Mutations in a nanobody directed at DNA translocase FtsK

The target is DNA translocase FtsK from Marinobacter nauticus, possibly a single domain of it: MASGPDTSAGMPGHGEGEGADPLYFEAVQLVTESRRASISRIQRVFKIGYTRASHLMDELEVNGVVSPADHNGVREVLAPKRAEVTA

The starting nanobody, numbered sequentially along its chain, is: QVQLQESGGGLVQPGGSLRLSCAASGSLSSFNYLGWYRQPPGKQREWVATITSEGKTYYADSVKGRFAISRDNAKNTVYLQMNDLKPEDTAVYYCNAGNYYEPSWGQGTQVTVSS

Computed backbone of the complex, before any changes:
């Protein structure tokens, strides 16, 4: 999990937010279509480590795609089906 | 993005109450998720409470029964009623609004519960 861009004096994650992960919209699609909010599934589908997948899950939460985790770590998918997710 | 502005923070004695407000610059009906988070001194940001567009509420175990989240769509405002405050509730409280794609965050309001 120590990989990151390293091409110049520029900053990793260039932009305004430290949580701007390029996989975010794909994670939204994965979760809303599968109706499963699982860090392990995010890890497997995107082939990423736990820390990055956990961060993606946090972003899904603050954007309203999934609920916060309950005491058992379980989350609900809050965003409706793709046809109803129109901004 | 919508702009969010928290208010209602302050200094309060243990056992006291505060009501936080989060005013939105746009219609709250366009947001599917409204929430409160807090960052205690020297700790990571932690989730506090959530209200969905359908009105379902969720609470962290540490605040359940003491805090109540609500929203007033006519005033474009989200509220967090905090009762029976404890020193461990001391934190900067942030509201957020989610539209599935990019969250909007307020600048935060300090709540201090002095023992």
């Amino acid at each position: 999990m120590a990989s990151g861009p390293d091409t110049s004096a520029g900053m990793p994650g260039h932009g305004e937010g430290e949580g701007a992960d390029p996989l975010y919209f794909e994670a939204v699609q994965l979760v809303t279509e599968s109706r499963r909010a699982s860090i392990s599934r995010i890890q497997r589908v995107f082939k990423i480590g736990y820390t990055r997948a956990s961060h993606l899950m946090d972003e899904l939460e603050v954007n309203g795609v999934v609920s916060p985790a309950d005491h058992n770590g379980v989350r609900e998918v809050l965003a409706p089906k793709r046809a109803e997710v129109t901004a | 993005q919508v702009q969010l502005q928290e208010s209602g923070g302050g200094l309060v004695q243990p056992g006291g109450s505060l009501r936080l407000s989060c005013a939105a610059s746009g219609s709250l009906s366009s947001f599917n998720y409204l929430g409160w988070y807090r960052q205690p001194p020297g700790k990571q940001r932690e989730w506090v409470a959530t209200i969905t567009s359908e009105g379902k509420t969720y609470y962290a175990d540490s605040v359940k029964g003491r805090f109540a989240i609500s929203r007033d769509n006519a005033k474009n405002t989200v509220y967090l009623q905090m009762n029976d405050l404890k020193p461990e509730d001391t934190a900067v409280y942030y509201c957020n609004a989610g539209n599935y794609y990019e969250p909007s965050w307020g600048q935060g309001t300090q709540v201090t519960v002095s023992s």

All structures and effects on binding described here are computed predictions that have not been tested by experiment.

The first candidate, N96->I + Y100->V, scores below the starting design, which remains the reference. Both positions lie in the binder's CDR3. N96 hydrogen-bonds to the backbone of target V62, while Y100 bonds through its backbone to target Y24 and N63 and rests against G64, V65, A79 and P80. The mutant cannot be placed reliably. Isoleucine lacks a polar side chain and valine covers less surface than tyrosine, so either could be responsible.

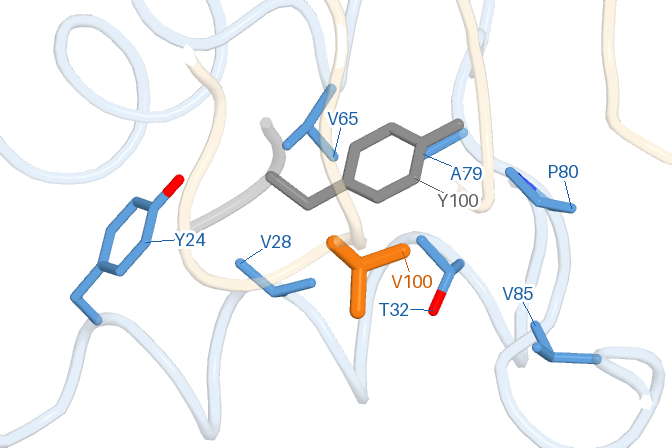
Y100->V, with the old side chain in gray, the new one in orange and target residues, including Y24, V65, A79 and P80, in blue. Here and below, any dashes link polar atoms that lie close in one sampled model; some don't hold up in repeat predictions, and the text doesn't count them.

With Y33->T in CDR1, the modelled interaction gets stronger. The tyrosine lies against target N63, G64 and L78. Threonine keeps only the G64 contact, but neighbouring binder residue N32 gains a hydrogen bond to the G64 backbone. The smaller side chain may let the loop settle closer to the target's main chain. This candidate becomes the reference.

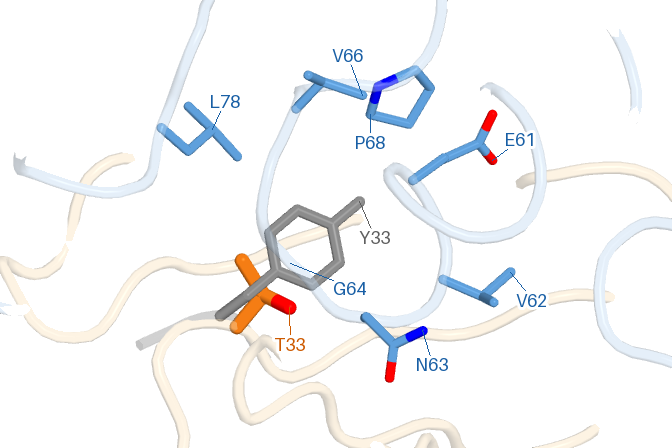
Y33->T beside target N63, G64 and L78.

The predicted effect of G98->A in CDR3 is negative. Glycine only grazes target V62, N63 and G64, whereas alanine presses on N63. The binder shifts, and its N99 loses a backbone-to-backbone hydrogen bond with target N63, suggesting that even a methyl group crowds this spot.

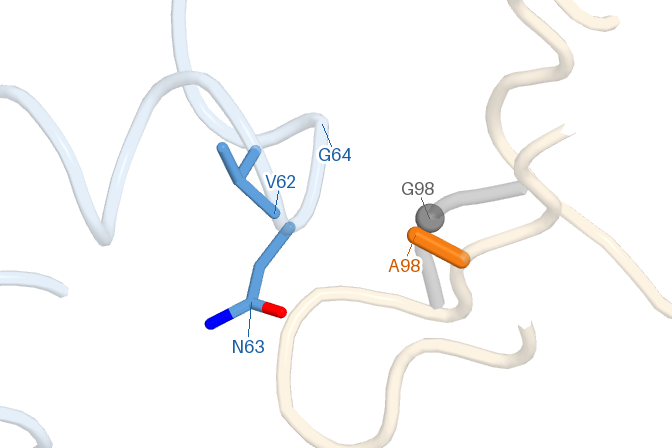
G98->A beside target V62, N63 and G64.

G98->N scores far below the reference. No dependable pose emerges to show what replaces glycine's light contact with target V62 to G64. Although asparagine can form hydrogen bonds, it probably needs more room, or allows less backbone freedom, than this position tolerates.

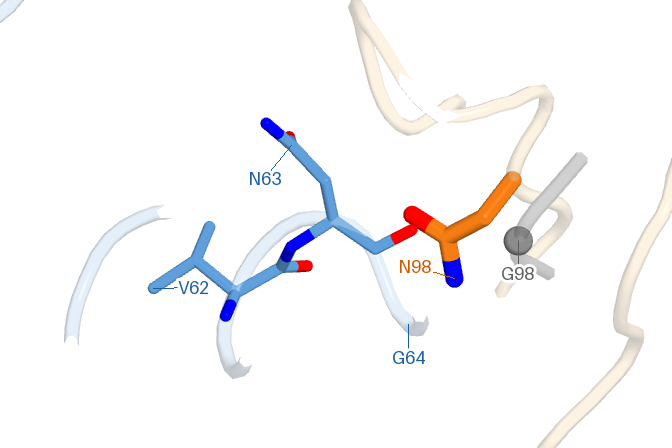
G98->N with target V62, N63 and G64.

Y58->A + G98->Y makes the modelled interaction much weaker. In the reference, Y58 of CDR2 hydrogen-bonds to target E76 and leans on both E76 and L78. Alanine removes that ring and its hydroxyl, while tyrosine adds bulk at an apparently cramped position. The resulting pose is uncertain, and the two effects cannot be separated.

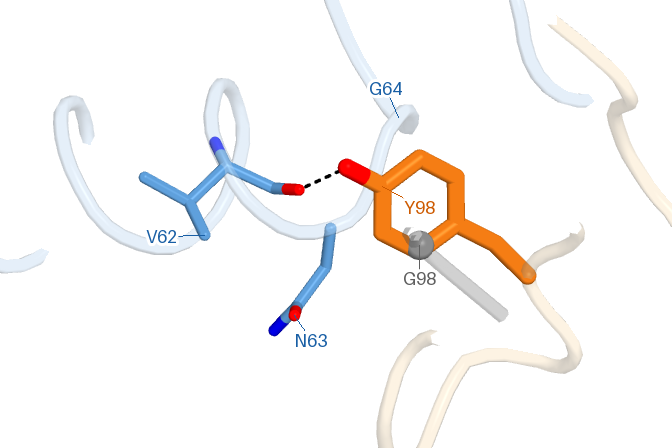
G98->Y shown with target V62, N63 and G64.

For T52->N + E102->S, the predicted effect is positive. In CDR2, T52 simply touches target L78, whereas N52 hydrogen-bonds to the L78 backbone and reaches P80. In CDR3, the backbone bond from E102 to target N63 gives way to a faint contact from serine. The binder moves: its N32 and T33 leave target G64 for P80 and A79 respectively, framework W47 meets target S67, and framework Y37 loses its hydrogen bond to target E61. An amide seems well suited to this loop's accessible backbone, but neither mutation is tested alone. Both are carried forward.

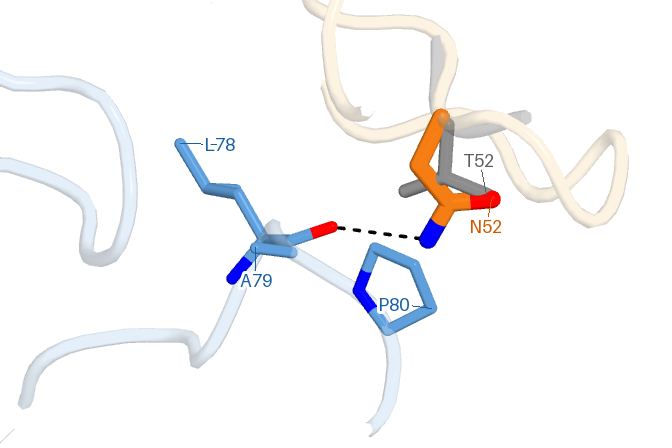
T52->N near target L78, A79 and P80, with the old binder overlaid on the new pose.

N52->F + P103->V scores far below this new reference. Phenylalanine cannot reproduce the amide's bond to the backbone of target L78, and valine replaces a rigid CDR3 proline that touches target N63. Either loss is plausible as a cause, but the complex is too uncertain to distinguish them.

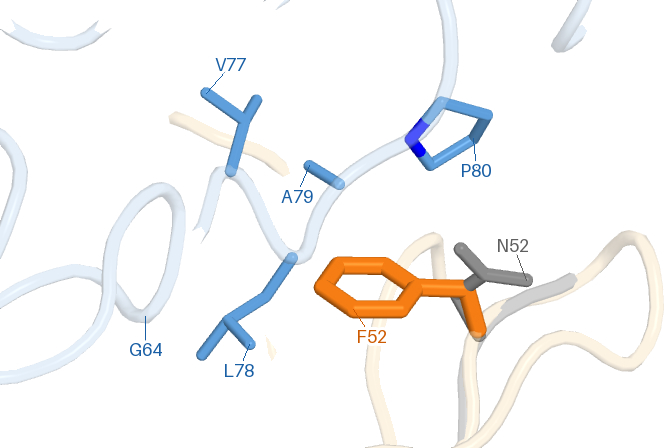
N52->F near target L78, A79 and P80, with the variant overlaid on the earlier pose.

The modelled interaction gets much weaker with E54->R in CDR2. Glutamate rests against target P80, while arginine finds no lasting partner and the binder shifts. The longer, positively charged side chain may disturb how CDR2 sits, although one lost contact hardly explains so large a drop.

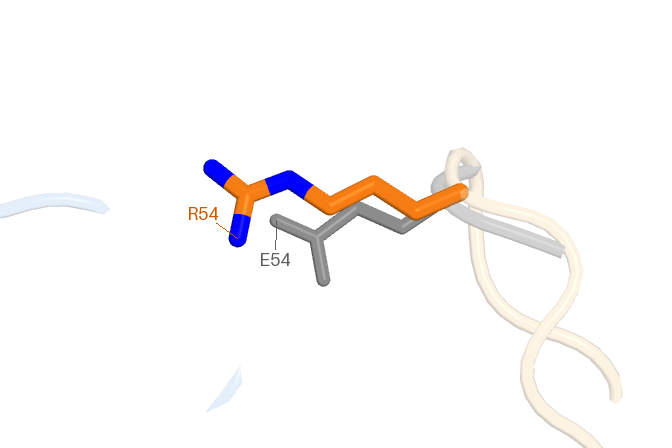
E54->R, with the old binder overlaid on the new pose and no target residue near enough to draw.

N52->L + Y101->M has a negative predicted effect. Leucine touches target L78 but gives up the backbone hydrogen bond and the P80 contact. In CDR3, Y101 lies against target Y24, F25 and R82 and hydrogen-bonds to R82, whereas methionine only brushes Y24, F25 and N63. The earlier arrangement returns, with binder N32 and T33 at target G64 and binder Y37 bonded to target E61. This hints that N52 helps hold the newer pose, though losing the aromatic ring may also matter.

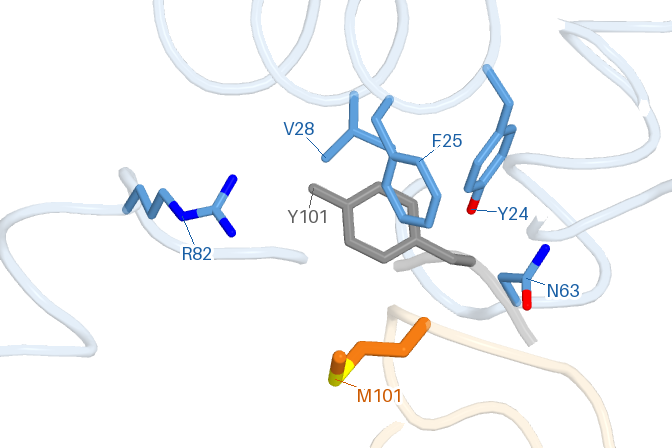
Y101->M with target Y24, F25, N63 and R82.

Y58->I scores far below the reference. The tyrosine covers target E76 and L78, and with isoleucine the binder has no reliable placement. Hydrophobicity alone appears insufficient, perhaps because a branched side chain cannot mimic a flat ring.

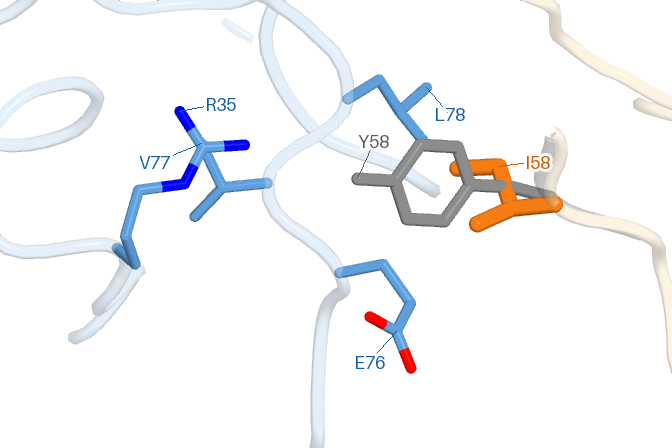
Y58->I near target E76, V77 and L78, with the variant overlaid on the earlier pose.

The predicted effect of Y58->H is strongly negative. Histidine retains a flat ring, but a smaller and more polar one, and no trustworthy pose results. The contact with target E76 and L78 may therefore depend on tyrosine's particular size and chemistry.

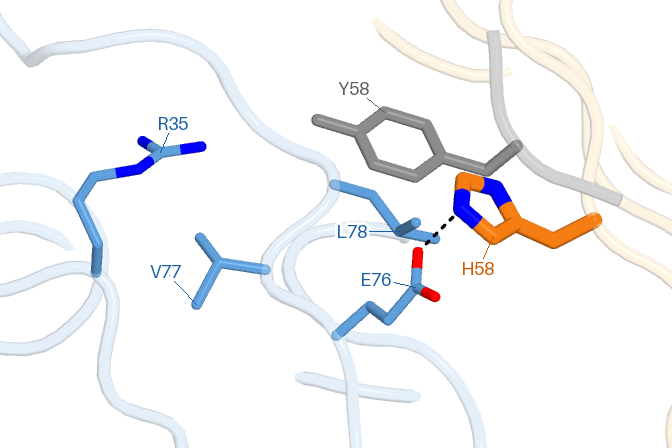
Y58->H with target R35, E76, V77 and L78.

With T50->E in CDR2, the modelled interaction becomes far weaker. Threonine sits against target L78, and the glutamate's contacts cannot be established. A likely difficulty is that a longer, charged side chain would have to shed water beside a hydrophobic leucine.

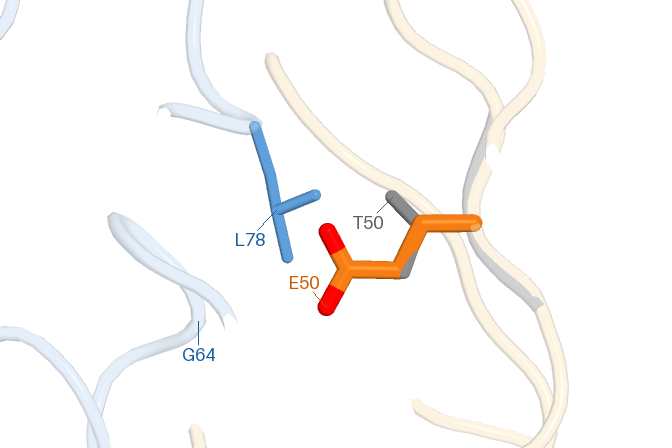
T50->E near target G64 and L78, with the variant overlaid on the earlier pose.

Y100->N scores above the reference and replaces it. By this stage the CDR3 tyrosine touches target V28, V65, A79, R82 and V85 and hydrogen-bonds to the backbones of P80 and K81. Asparagine keeps only the V28 and V65 contacts, together with the bonds from its own backbone to target Y24 and N63. Binder Y101 also loses its hydrogen bond to target R82. These losses do not explain the gain, but they suggest that the backbone bonds here matter more than the reach of the ring.

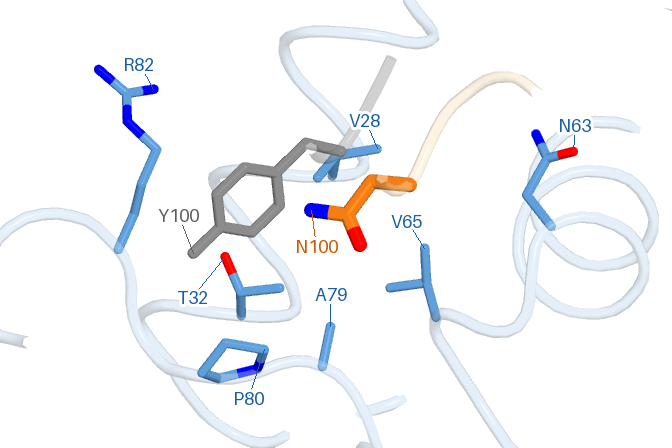
Y100->N among target V28, N63, V65, A79, P80 and R82.

E54->D + Y101->F leaves the modelled interaction about the same, and the reference is retained. E54 touches target P80 but lies near the like-charged E84. The shorter aspartate avoids that neighbour while only skimming P80 and K81. Phenylalanine preserves the ring contacts with target Y24 and F25, though the backbone bond from position 101 to target N63 is absent. Small gains and losses may cancel.

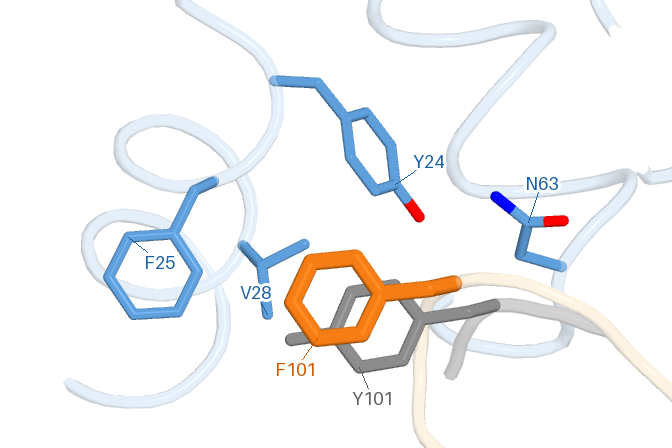
Y101->F with target Y24, F25, V28 and N63.

On its own, E54->D has a strongly negative predicted effect. The contact with target P80 disappears, aspartate finds no steady replacement, and the binder moves, much as with arginine. Glutamate may help position CDR2, but the contacts do not explain why aspartate is tolerated alongside Y101->F, so this reading is tentative.

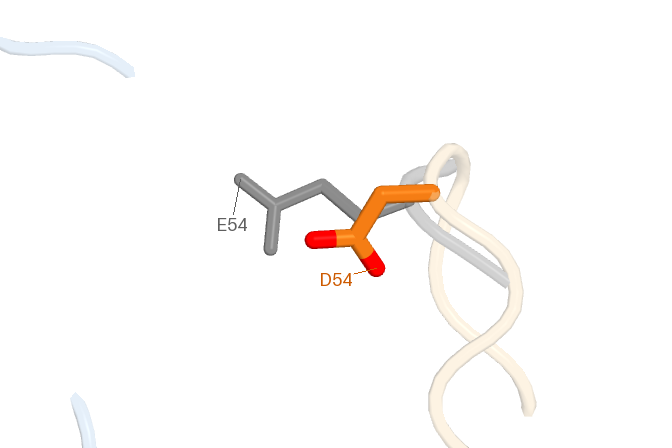
E54->D, with the old binder overlaid on the new pose and no target residue within drawing range.

P103->A in CDR3 scores below the reference. Proline and alanine both make only glancing contact with target V62 and N63, so the interface offers no direct explanation. Proline may instead help by restricting the shape of the loop.

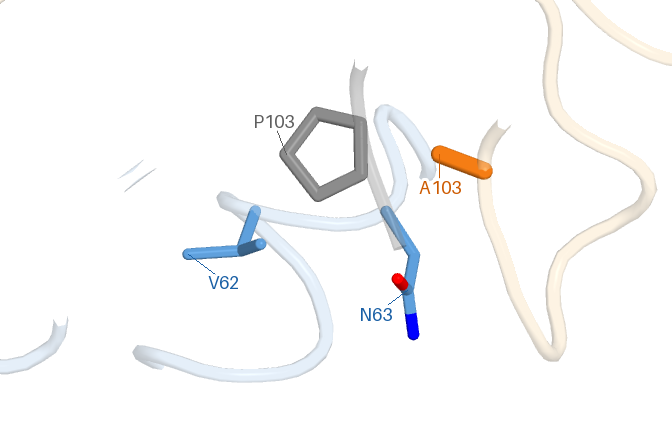
P103->A beside target V62 and N63.

The predicted effect of Y101->F alone is roughly neutral, and tyrosine stays in the reference. Phenylalanine keeps the contacts with target Y24 and F25 and the backbone bond to N63, and also touches V28. The ring thus seems to do the work against this helix, with the hydroxyl dispensable.

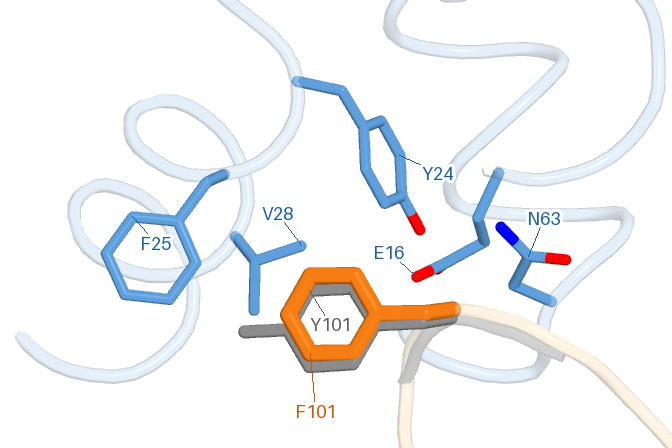
Y101->F with target E16, Y24, F25, V28 and N63.

Y58->W + Y101->I greatly weakens the modelled interaction. Tryptophan stays on target L78 but exchanges E76 for S67 and P68, while isoleucine scarcely reaches Y24, F25 and N63. The binder slips toward its earlier arrangement: N32 and T33 leave target P80 and A79 for G64, W47 leaves target S67, and Y37 regains target E61. Extra bulk at 58, the missing ring at 101, or both could be responsible.

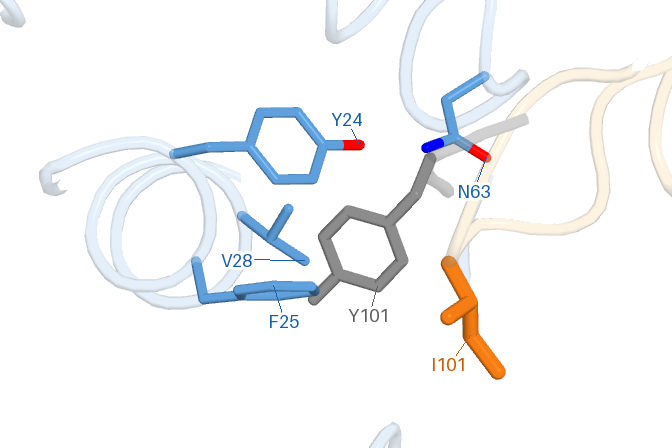
Y101->I beside target Y24, F25, V28 and N63.

Y58->R scores far below the reference. Arginine could in principle pair with target E76, but no convincing complex is predicted. As with the other replacements here, the likely cost is the loss of tyrosine's fit over target E76 and L78.

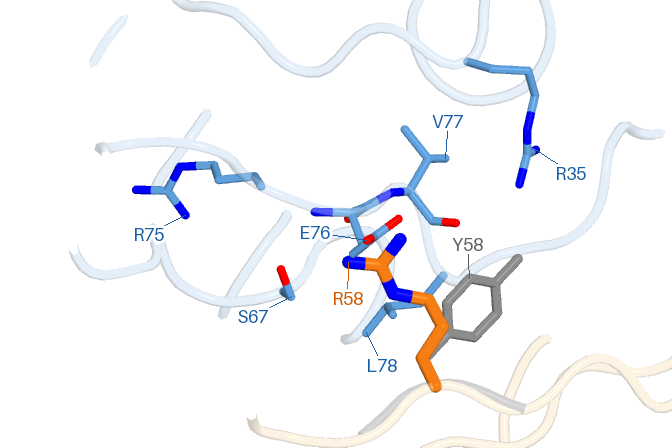
Y58->R near target R35, R75, E76 and L78, with the variant overlaid on the earlier pose.

The best design overall carries Y33->T + T52->N + Y100->N + E102->S. It scores far above the start, and its interface is predicted with moderate confidence. Its sequence is: QVQLQESGGGLVQPGGSLRLSCAASGSLSSFNTLGWYRQPPGKQREWVATINSEGKTYYADSVKGRFAISRDNAKNTVYLQMNDLKPEDTAVYYCNAGNNYSPSWGQGTQVTVSS

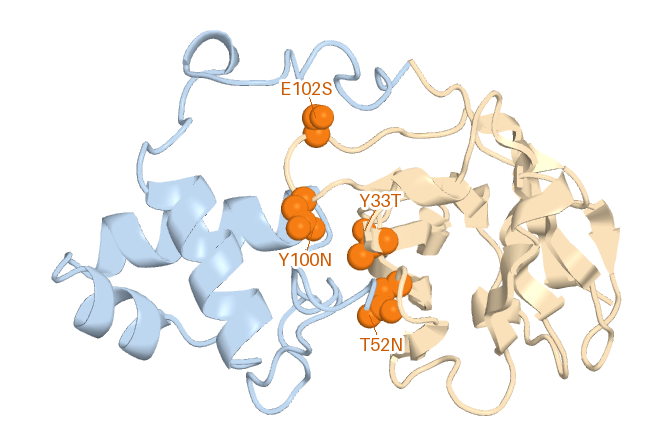
The whole final complex, with the target in pale blue, the binder in pale orange and side chains that differ from the start as orange spheres.

The predictions favor a binder that holds two parts of this target. The first is the loop from E76 to P80, where L78 is surrounded by binder T33, W47, T50 and Y58. Tyrosine is preferred at 58, where isoleucine, histidine and arginine each carry a large predicted penalty. Threonine is favored over tyrosine at 33 and over glutamate at 50. Asparagine at 52, adopted together with serine at 102, supplies a hydrogen bond to the target backbone. Binder N32 and E54 rest on target P80, and glutamate remains the safest choice at 54 despite the negative charge nearby.

The second part comprises target Y24, F25 and V28 together with N63 and V65. Here the predictions favor backbone hydrogen bonds from CDR3, a compact asparagine at binder position 100, and an aromatic ring, either tyrosine or phenylalanine, at 101. They argue against adding a side chain at binder G98 or replacing P103, even though both residues make little contact with the target.